The surface this antibody Fv comes to cover on its target, a bacterial addiction module antidote protein of the HigA family, is formed by helices and their adjoining loops. It mixes nonpolar side chains with charged ones.

Target sequence: MEMKNPVHPGLLIKECLDDLGVSVAEAAQGLGVTRQQLHKIIAQNSSVTPEMAFRLEKALGGVADTWLKMQMNYDLAQVRDRASSILVKKLTTKTAHL

Starting design: VH: QVQLQQWGAGLLKPSETLSLTCAVYGGSLERQKLSWIRQPPGKGLEWIGEIYYSVLINYNPSLKSRVTMSVDTSKNQFSLKVSSVTAADTAVYFCARLIRKFSGMDVWGKGTTVTVSS VL: QSVLTQPPSASGTPGQRVSISCSGSSSNIGSYYVWWYQQLPGTAPKLLIFKNNKRPSGVPDRFSGSKSGTSASLAISGLRSEDEADYYCAARDFSFPEVVFGTGTKVTVL

The two are predicted to dock like this:
């Protein structure tokens, strides 16, 4: 499934908290993380890790794998926007002198 | 403006699987929080579950073992399946969208009547 | 399992004020916003009140909501024949899955 404009999972986290009427401080306590860690993810300045994805599954629902896929899709989209500036040589077999 | 159109099988025998589909018009499915709600004849509303960004799927625990929701983003559709139906599953089934501004379900489908024969 | 309790019926004559209670608990109304839905006969529910006391565009101001502690109330002032409908409160509940509806109140206009 191709997402043309992938969103960072931080946006979904923020929307879930707003729907619940829960502050970032309350959410961080419930998630067992620091307010700073949660703020960084919501601001899209830090990634959802496997451990965070598991905490999100327990706290908000869904499946940890899908939280991670959302992060992966966002990260790949950012890289694709600058792909032409990533200089990589094709790896080939060494040619033996004959 | 978002609109919801729903369809599916209306008459089932006990033990069959109920399958309903809801199509979203006038907006992308990705940012929609979508729910299924049912209403037995002459009775109140029962929330079945919700799906958001294809990531968050939450089910009513009394139904969780028999219910599956899924999304087809290429068709802008989301679906409900209820396995092993009985007469107790006879109801009108609604799909609905929650909008963040309202923190509530503001757009509803017209409903699909499902009857499970005895 | 938690449920939001409403009176099964309420009635009034045109022009009167009708109030509908919605009784919950600390796990739902005490912790989360209350919604109200109007359901006319043979139709899907319509959002009437959100965030305890706010009206979507197009809902007349004679509909008002309030919340105190673990209870909520919907008031209909200036009752009209078109207000004859079923009314449901709703809230999230942290003890159970996500959304709990009230038992419903049928409003009759005499």
């Amino acid at each position: 499934m191709e997402m043309k404009n992938p969103v960072h999972p931080g946006l979904l986290i923020k929307e879930c908290l707003d729907d619940l009427g829960v502050s970032v401080a309350e959410a961080a306590q419930g998630l067992g993380v620091t307010r700073q860690q949660l703020h960084k993810i919501i601001a899209q300045n830090s990634s959802v890790t496997p451990e965070m994805a598991f905490r999100l599954e327990k706290a908000l629902g869904g499946v940890a794998d899908t939280w991670l896929k959302m992060q992966m899709n966002y990260d790949l989209a950012q890289v694709r926007d600058r792909a032409s500036s990533i200089l990589v040589k094709k790896l080939t077999t060494k040619t033996a002198h004959l | 403006q978002v609109q919801l159109q729903q369809w599916g099988a209306g008459l089932l025998k006990p033990s069959e699987t109920l399958s309903l589909t809801c199509a979203v018009y006038g907006g992308s499915l990705e940012r929609q929080k979508l729910s299924w709600i049912r209403q037995p004849p002459g009775k109140g509303l029962e929330w079945i579950g919700e799906i958001y960004y294809s990531v968050l799927i939450n089910y009513n625990p009394s139904l969780k073992s028999r219910v599956t929701m899924s999304v087809d983003t290429s068709k802008n559709q989301f679906s409900l399946k209820v396995s092993s139906v009985t007469a107790a599953d006879t109801a009108v089934y609604f799909c609905a969208r929650l909008i963040r501004k309202f923190s509530g379900m503001d757009v509803w489908g017209k409903g699909t009547t499902v009857t499970v024969s005895s | 399992q938690s449920v939001l309790t409403q009176p099964p019926s309420a009635s009034g004559t045109p022009g009167q004020r009708v109030s509908i209670s919605c009784s919950g608990s600390s796990s739902n109304i005490g912790s989360y916003y209350v919604w109200w839905y109007q359901q006319l006969p043979g139709t899907a529910p319509k959002l009437l009140i959100f965030k305890n006391n706010k009206r979507p565009s197009g809902v007349p101001d004679r509909f008002s909501g309030s919340k105190s502690g673990t209870s909520a109330s919907l008031a209909i002032s200036g009752l009209r024949s078109e207000d004859e409908a079923d009314y449901y409160c709703a809230a999230r509940d942290f003890s159970f899955p996500e959304v709990v509806f009230g038992t419903g109140t049928k409003v009759t206009v005499l």

All structures and binding outcomes described here come from computation, and none is measured. HC and LC denote the binder's heavy and light chains, each numbered sequentially as shown. The starting design has no reliably predicted placement on the target.

## Round 1: HC 52 and LC 92

HC Tyr52 to Asn in CDR-H2, together with LC Arg92 to Tyr in CDR-L3, is disfavored by the calculation. One loop loses an aromatic ring, while the other gains one in place of a positive charge. Neither design docks convincingly, so contacts cannot explain the difference, and the starting design stays.

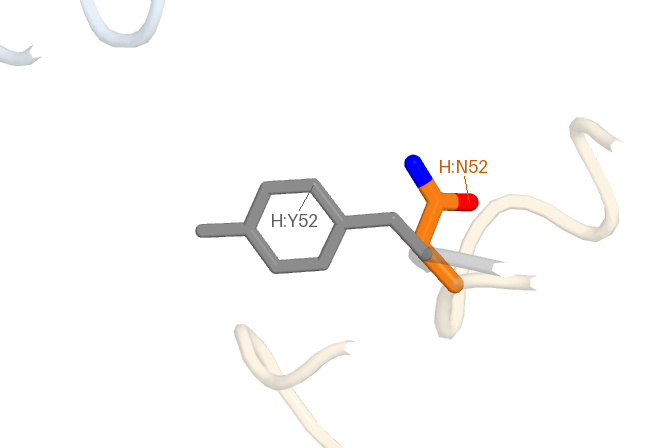
HC Tyr52 to Asn, with the old binder overlaid on the new pose, the old side chain gray and the new one orange; target residues, otherwise blue, are too distant to appear. Here and below, any dashes link polar atoms that lie close in one sampled model; the discussion ignores those that don't recur across predictions.

## Round 2: HC 53 and 99

HC Tyr53 to Trp in CDR-H2 and HC Ile99 to Leu in CDR-H3 are predicted to strengthen binding greatly. A defined complex emerges, with Trp53 lying against target Leu11, Leu12 and Glu15. The broad indole plausibly covers these helical leucines better than a phenol can. Leu99 makes no consistent target contact, although the paired change leaves each substitution's share unresolved. Both are carried forward.

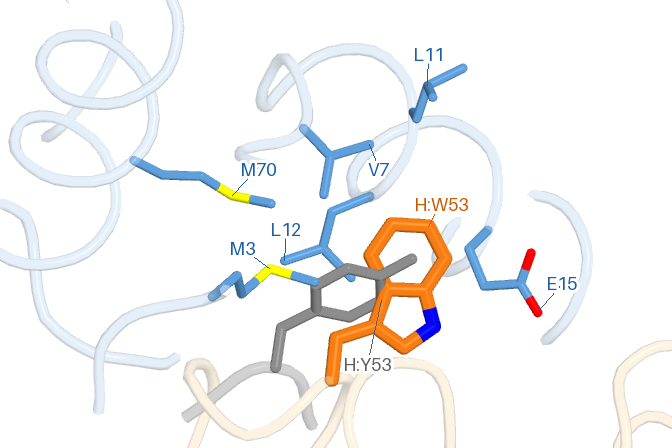
HC Tyr53 to Trp among target Val7, Leu11, Leu12 and Glu15.

## Round 3: HC 52

With HC Tyr52 to His, the modelled interaction gets weaker. Tyrosine rests on target Leu12 and Cys16 and hydrogen-bonds to Asp19. The shorter histidine keeps Leu12 but bonds to Glu15 instead, while HC Lys33 loses its salt bridge to that glutamate and HC Ser103 leaves Asp19. The new bond seems a poor exchange for these contacts, and tyrosine is retained.

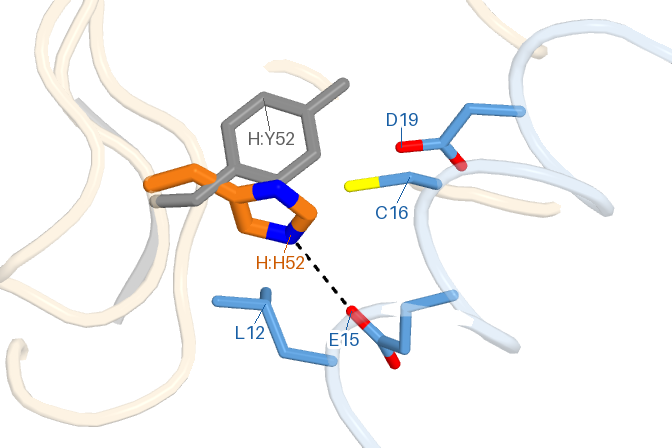
HC Tyr52 to His beside target Leu12, Glu15, Cys16 and Asp19.

## Round 4: LC 96

LC Phe96 to Met in CDR-L3 is predicted to destabilize the complex severely. The phenyl ring sits against target Leu20 and Ala59, whereas methionine finds no lasting partner. Both are hydrophobic, but a rigid, flat ring may fit this patch better than a flexible chain. The salt bridge from HC Lys33 to target Glu15 also disappears, and Phe96 stays.

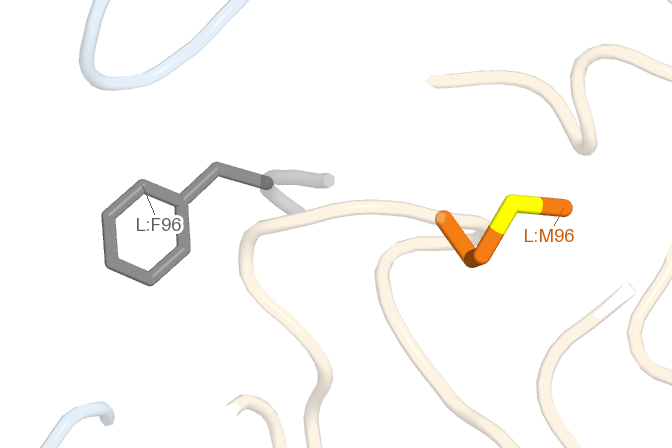
LC Phe96 to Met, with the old binder overlaid on the new pose and no target residue near enough to draw.

## Round 5: HC 103

HC Ser103 to Tyr in CDR-H3 is expected to hurt considerably. Serine fits against target Asp19; tyrosine fails to hold that contact, and LC Phe96 comes away from target Leu20 and Ala59. The ring may be too bulky here, disturbing the neighboring chain as well. The substitution is dropped.

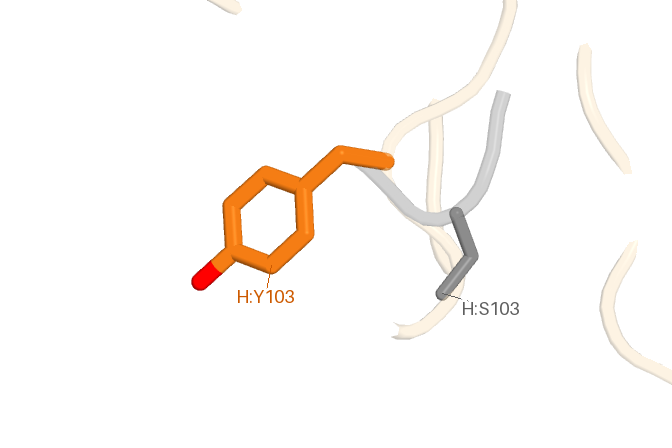
HC Ser103 to Tyr, with the old binder superposed on the new pose and the target out of range.

## Round 6: HC 31 and 53

The calculation strongly disfavors HC Arg31 to Ser in CDR-H1 combined with HC Trp53 to Tyr. In the best design so far, Arg31 only grazes target Val7, while Trp53 covers Leu11, Leu12 and Glu15. The variant has no dependable binding position and is set aside. This agrees with round 2 in suggesting a role for the indole, though the loss of arginine may contribute.

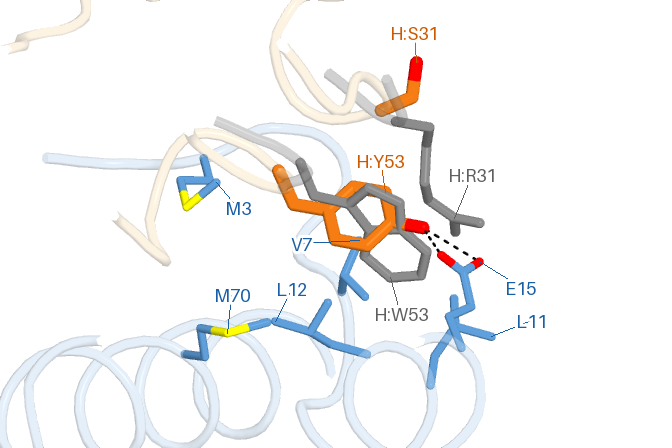
HC Trp53 to Tyr and HC Arg31 to Ser near target Val7, Leu11, Leu12 and Glu15.

## Round 7: HC 55 and LC 92

HC Val55 to Met in CDR-H2 and LC Arg92 to Met are predicted to weaken binding sharply. Val55 meets target Met70, and Arg92 lies against target Leu20, a reminder that a long charged side chain also offers packing surface. With the methionines the docking becomes uncertain, so the damage cannot be traced to either. Neither is kept.

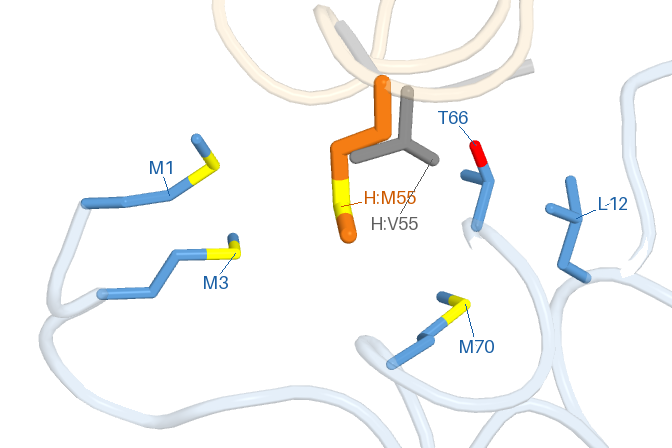
HC Val55 to Met near target Leu12, Thr66 and Met70.

## Round 8: HC 31

On its own, HC Arg31 to Ala is expected to hurt. The glancing contact with target Val7 goes, and so do contacts elsewhere: HC Asn58 with target Gly61, HC Ser103 with Asp19, and LC Phe96 with Leu20. Arginine may help set the binder's orientation despite its marginal direct contact, and it remains.

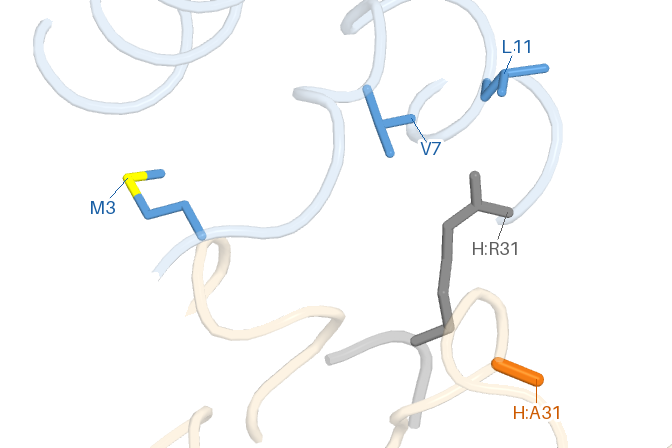
HC Arg31 to Ala beside target Met3, Val7 and Leu11.

## Round 9: HC 52 and 98

The modelled interaction gets much weaker with HC Tyr52 to Gly and, in CDR-H3, HC Leu98 to Ile. Glycine removes the side chain that spans target Leu12, Cys16 and Asp19, and may loosen its loop. Leu98 only brushes Asp19, but its replacement could also alter loop shape. No credible complex remains to separate these effects, and both changes are discarded.

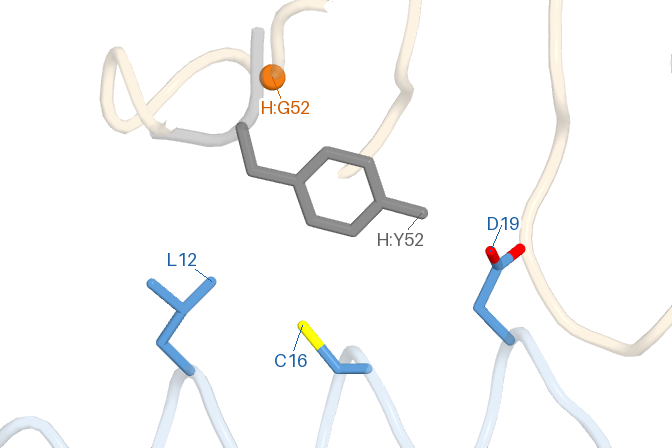
HC Tyr52 to Gly facing target Leu12, Cys16 and Asp19.

## Round 10: HC 53 and LC 33

HC Trp53 to Leu, paired with LC Tyr33 to Gly in CDR-L1, is heavily disfavored by the calculation. The tryptophan covers target Leu11, Leu12 and Glu15, and the tyrosine covers Leu20 and Gly21. Without these rings the binder has no settled placement, probably because it loses packing surface on both chains at once. Both aromatics are retained.

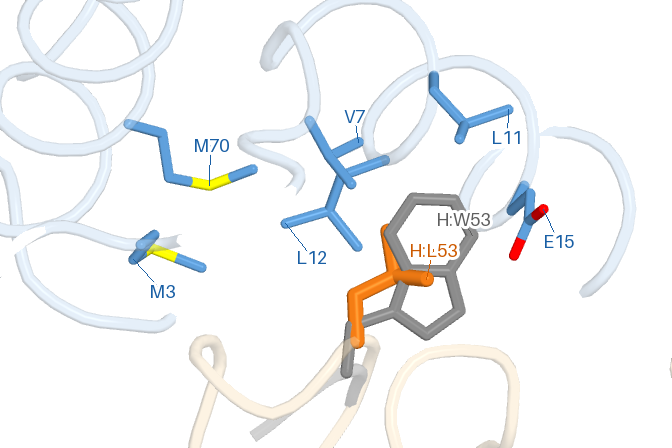
HC Trp53 to Leu among target Val7, Leu11, Leu12 and Glu15.

## Round 11: HC 56 and 103

HC Leu56 to Val in CDR-H2 and HC Ser103 to His are predicted to destabilize the complex. The shorter valine keeps target Leu12 and Trp67 but no longer reaches Gly62. Histidine, like tyrosine before it, loses the contact with Asp19. The binder shifts, and HC Tyr52 and Trp53 hydrogen-bond to target Glu15 as HC Lys33 gives up its salt bridge there. The new bonds apparently do not compensate, and the pair is dropped.

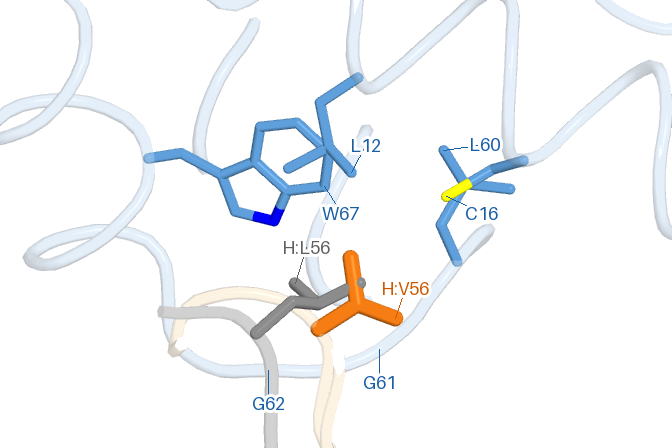
HC Leu56 to Val near target Leu12, Gly61, Gly62 and Trp67.

## Round 12: HC 33

HC Lys33 to Arg in CDR-H1 is predicted to weaken binding greatly. Lysine forms salt bridges with both target Glu15 and Asp19, about a helical turn apart, whereas arginine pairs only with Asp19. LC Tyr33 also loses target Leu20 and Gly21. Since the charge is unchanged, shape is the likely cause: a compact ammonium group may fit between the acids better than a broad guanidinium. Lysine stays.

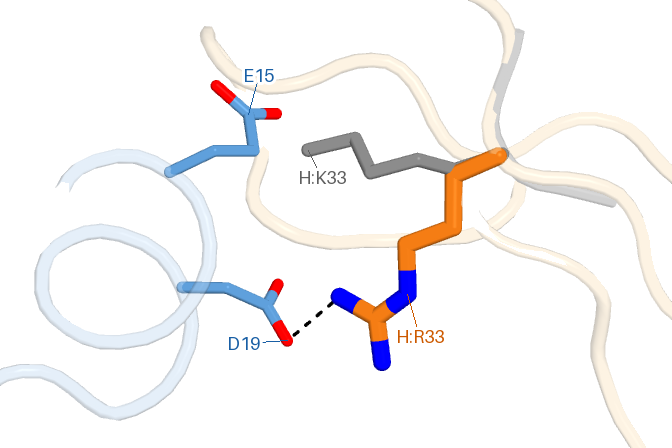
HC Lys33 to Arg opposite target Glu15 and Asp19.

## Round 13: LC 97

LC Pro97 to Ile in CDR-L3 is expected to help. Proline scarcely reaches target Leu60, while isoleucine settles against Leu60 and Gly61, where a helix gives way to a loop. LC Tyr33 also gains contact with target Asp19. Greater hydrophobic reach, a less constrained backbone, or both could account for the gain. Ile97 joins the best design so far.

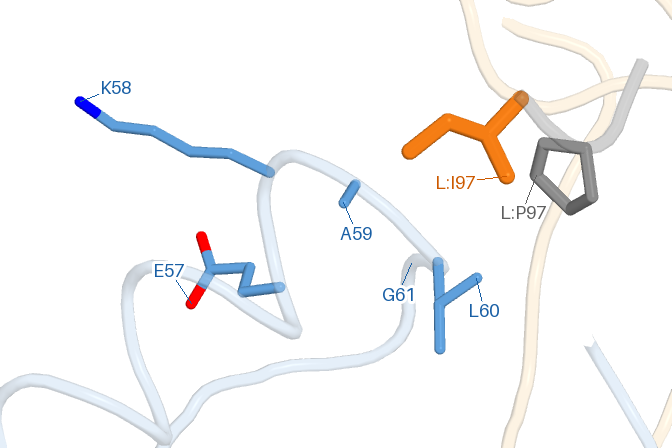
LC Pro97 to Ile beside target Ala59, Leu60 and Gly61.

## Round 14: HC 52, 102 and 103

HC Tyr52 to Lys, with HC Phe102 to Ser and HC Ser103 to Gly in CDR-H3, is predicted to stabilize the complex. Lys52 gives up tyrosine's packing but replaces its hydrogen bond to target Asp19 with a salt bridge. Ser102 makes a backbone hydrogen bond to Asp19, where phenylalanine had no regular partner, and Gly103 only skims that residue.

HC Lys101 gains a backbone hydrogen bond to target Glu15 and contact with Asp18, while HC Val55 leaves Met70 and HC Arg100 leaves Glu15. Smaller side chains may let CDR-H3 approach the acidic helix, though no substitution can be credited alone. All three are carried forward.

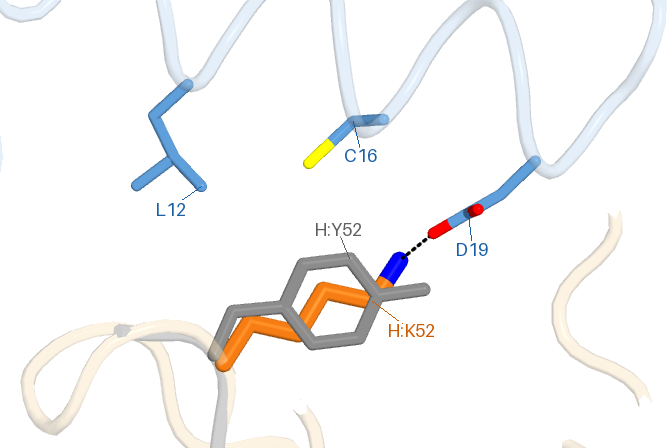
HC Tyr52 to Lys facing target Leu12, Cys16 and Asp19.

## Round 15: HC 33, HC 53 and LC 31

With HC Lys33 to His, HC Trp53 to Leu and LC Ser31 to Leu in CDR-L1, the modelled interaction gets far weaker. Histidine, shorter and mostly neutral, touches target Glu15 but loses the salt bridges to Glu15 and Asp19. Leu53 keeps only Leu12 from the indole's footprint, and LC Leu31 loses serine's faint contact with target Leu20. The CDR-H3 backbone hydrogen bonds also vanish. Several of these losses may contribute, and none of the substitutions is kept.

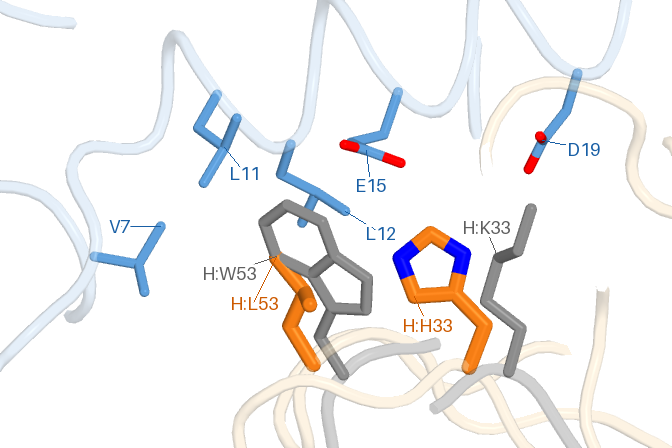
HC Trp53 to Leu and HC Lys33 to His near target Val7, Leu11, Leu12, Glu15 and Asp19.

## What the target asks of a binder

The best design overall comes from round 14 and carries HC Lys52, Trp53, Leu99, Ser102 and Gly103 with LC Ile97. The calculation strongly favors it over the start and predicts its interface with confidence.

Final design: VH: QVQLQQWGAGLLKPSETLSLTCAVYGGSLERQKLSWIRQPPGKGLEWIGEIKWSVLINYNPSLKSRVTMSVDTSKNQFSLKVSSVTAADTAVYFCARLLRKSGGMDVWGKGTTVTVSS VL: QSVLTQPPSASGTPGQRVSISCSGSSSNIGSYYVWWYQQLPGTAPKLLIFKNNKRPSGVPDRFSGSKSGTSASLAISGLRSEDEADYYCAARDFSFIEVVFGTGTKVTVL

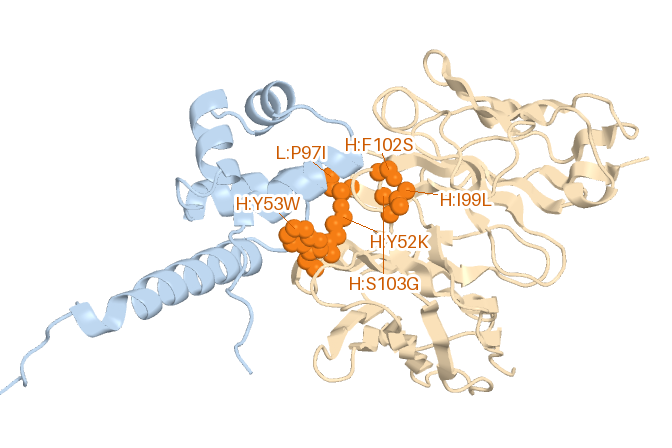
The whole final complex, with the target pale blue, the binder pale orange and side chains that differ from the start as orange spheres.

The predictions favor a binder that meets the target's acids with well-placed positive charge. Lysine at HC 33 bridges target Glu15 and Asp19, lysine at HC 52 also pairs with Asp19, and small residues at HC 102 and 103 accompany backbone hydrogen bonds between CDR-H3 and the same acids.

Around these charges, the models favor aromatic and branched nonpolar side chains. HC Trp53 covers target Val7, Leu11 and Leu12, and HC Leu56 meets Leu12 and Trp67. LC Tyr32, Tyr33 and Arg92 gather around target Leu20, while LC Ile97 rests on Ala59 and Leu60. HC Asn58 adds hydrogen bonds to the target backbone at Leu60 and Gly62.

The predictions argue against bulky residues at HC 103, smaller ones at HC 53, and trimming HC Arg31. They also caution against assuming that similar chemistry is enough: arginine for HC Lys33 preserves charge and methionine for LC Phe96 preserves hydrophobicity, yet each is expected to weaken binding greatly.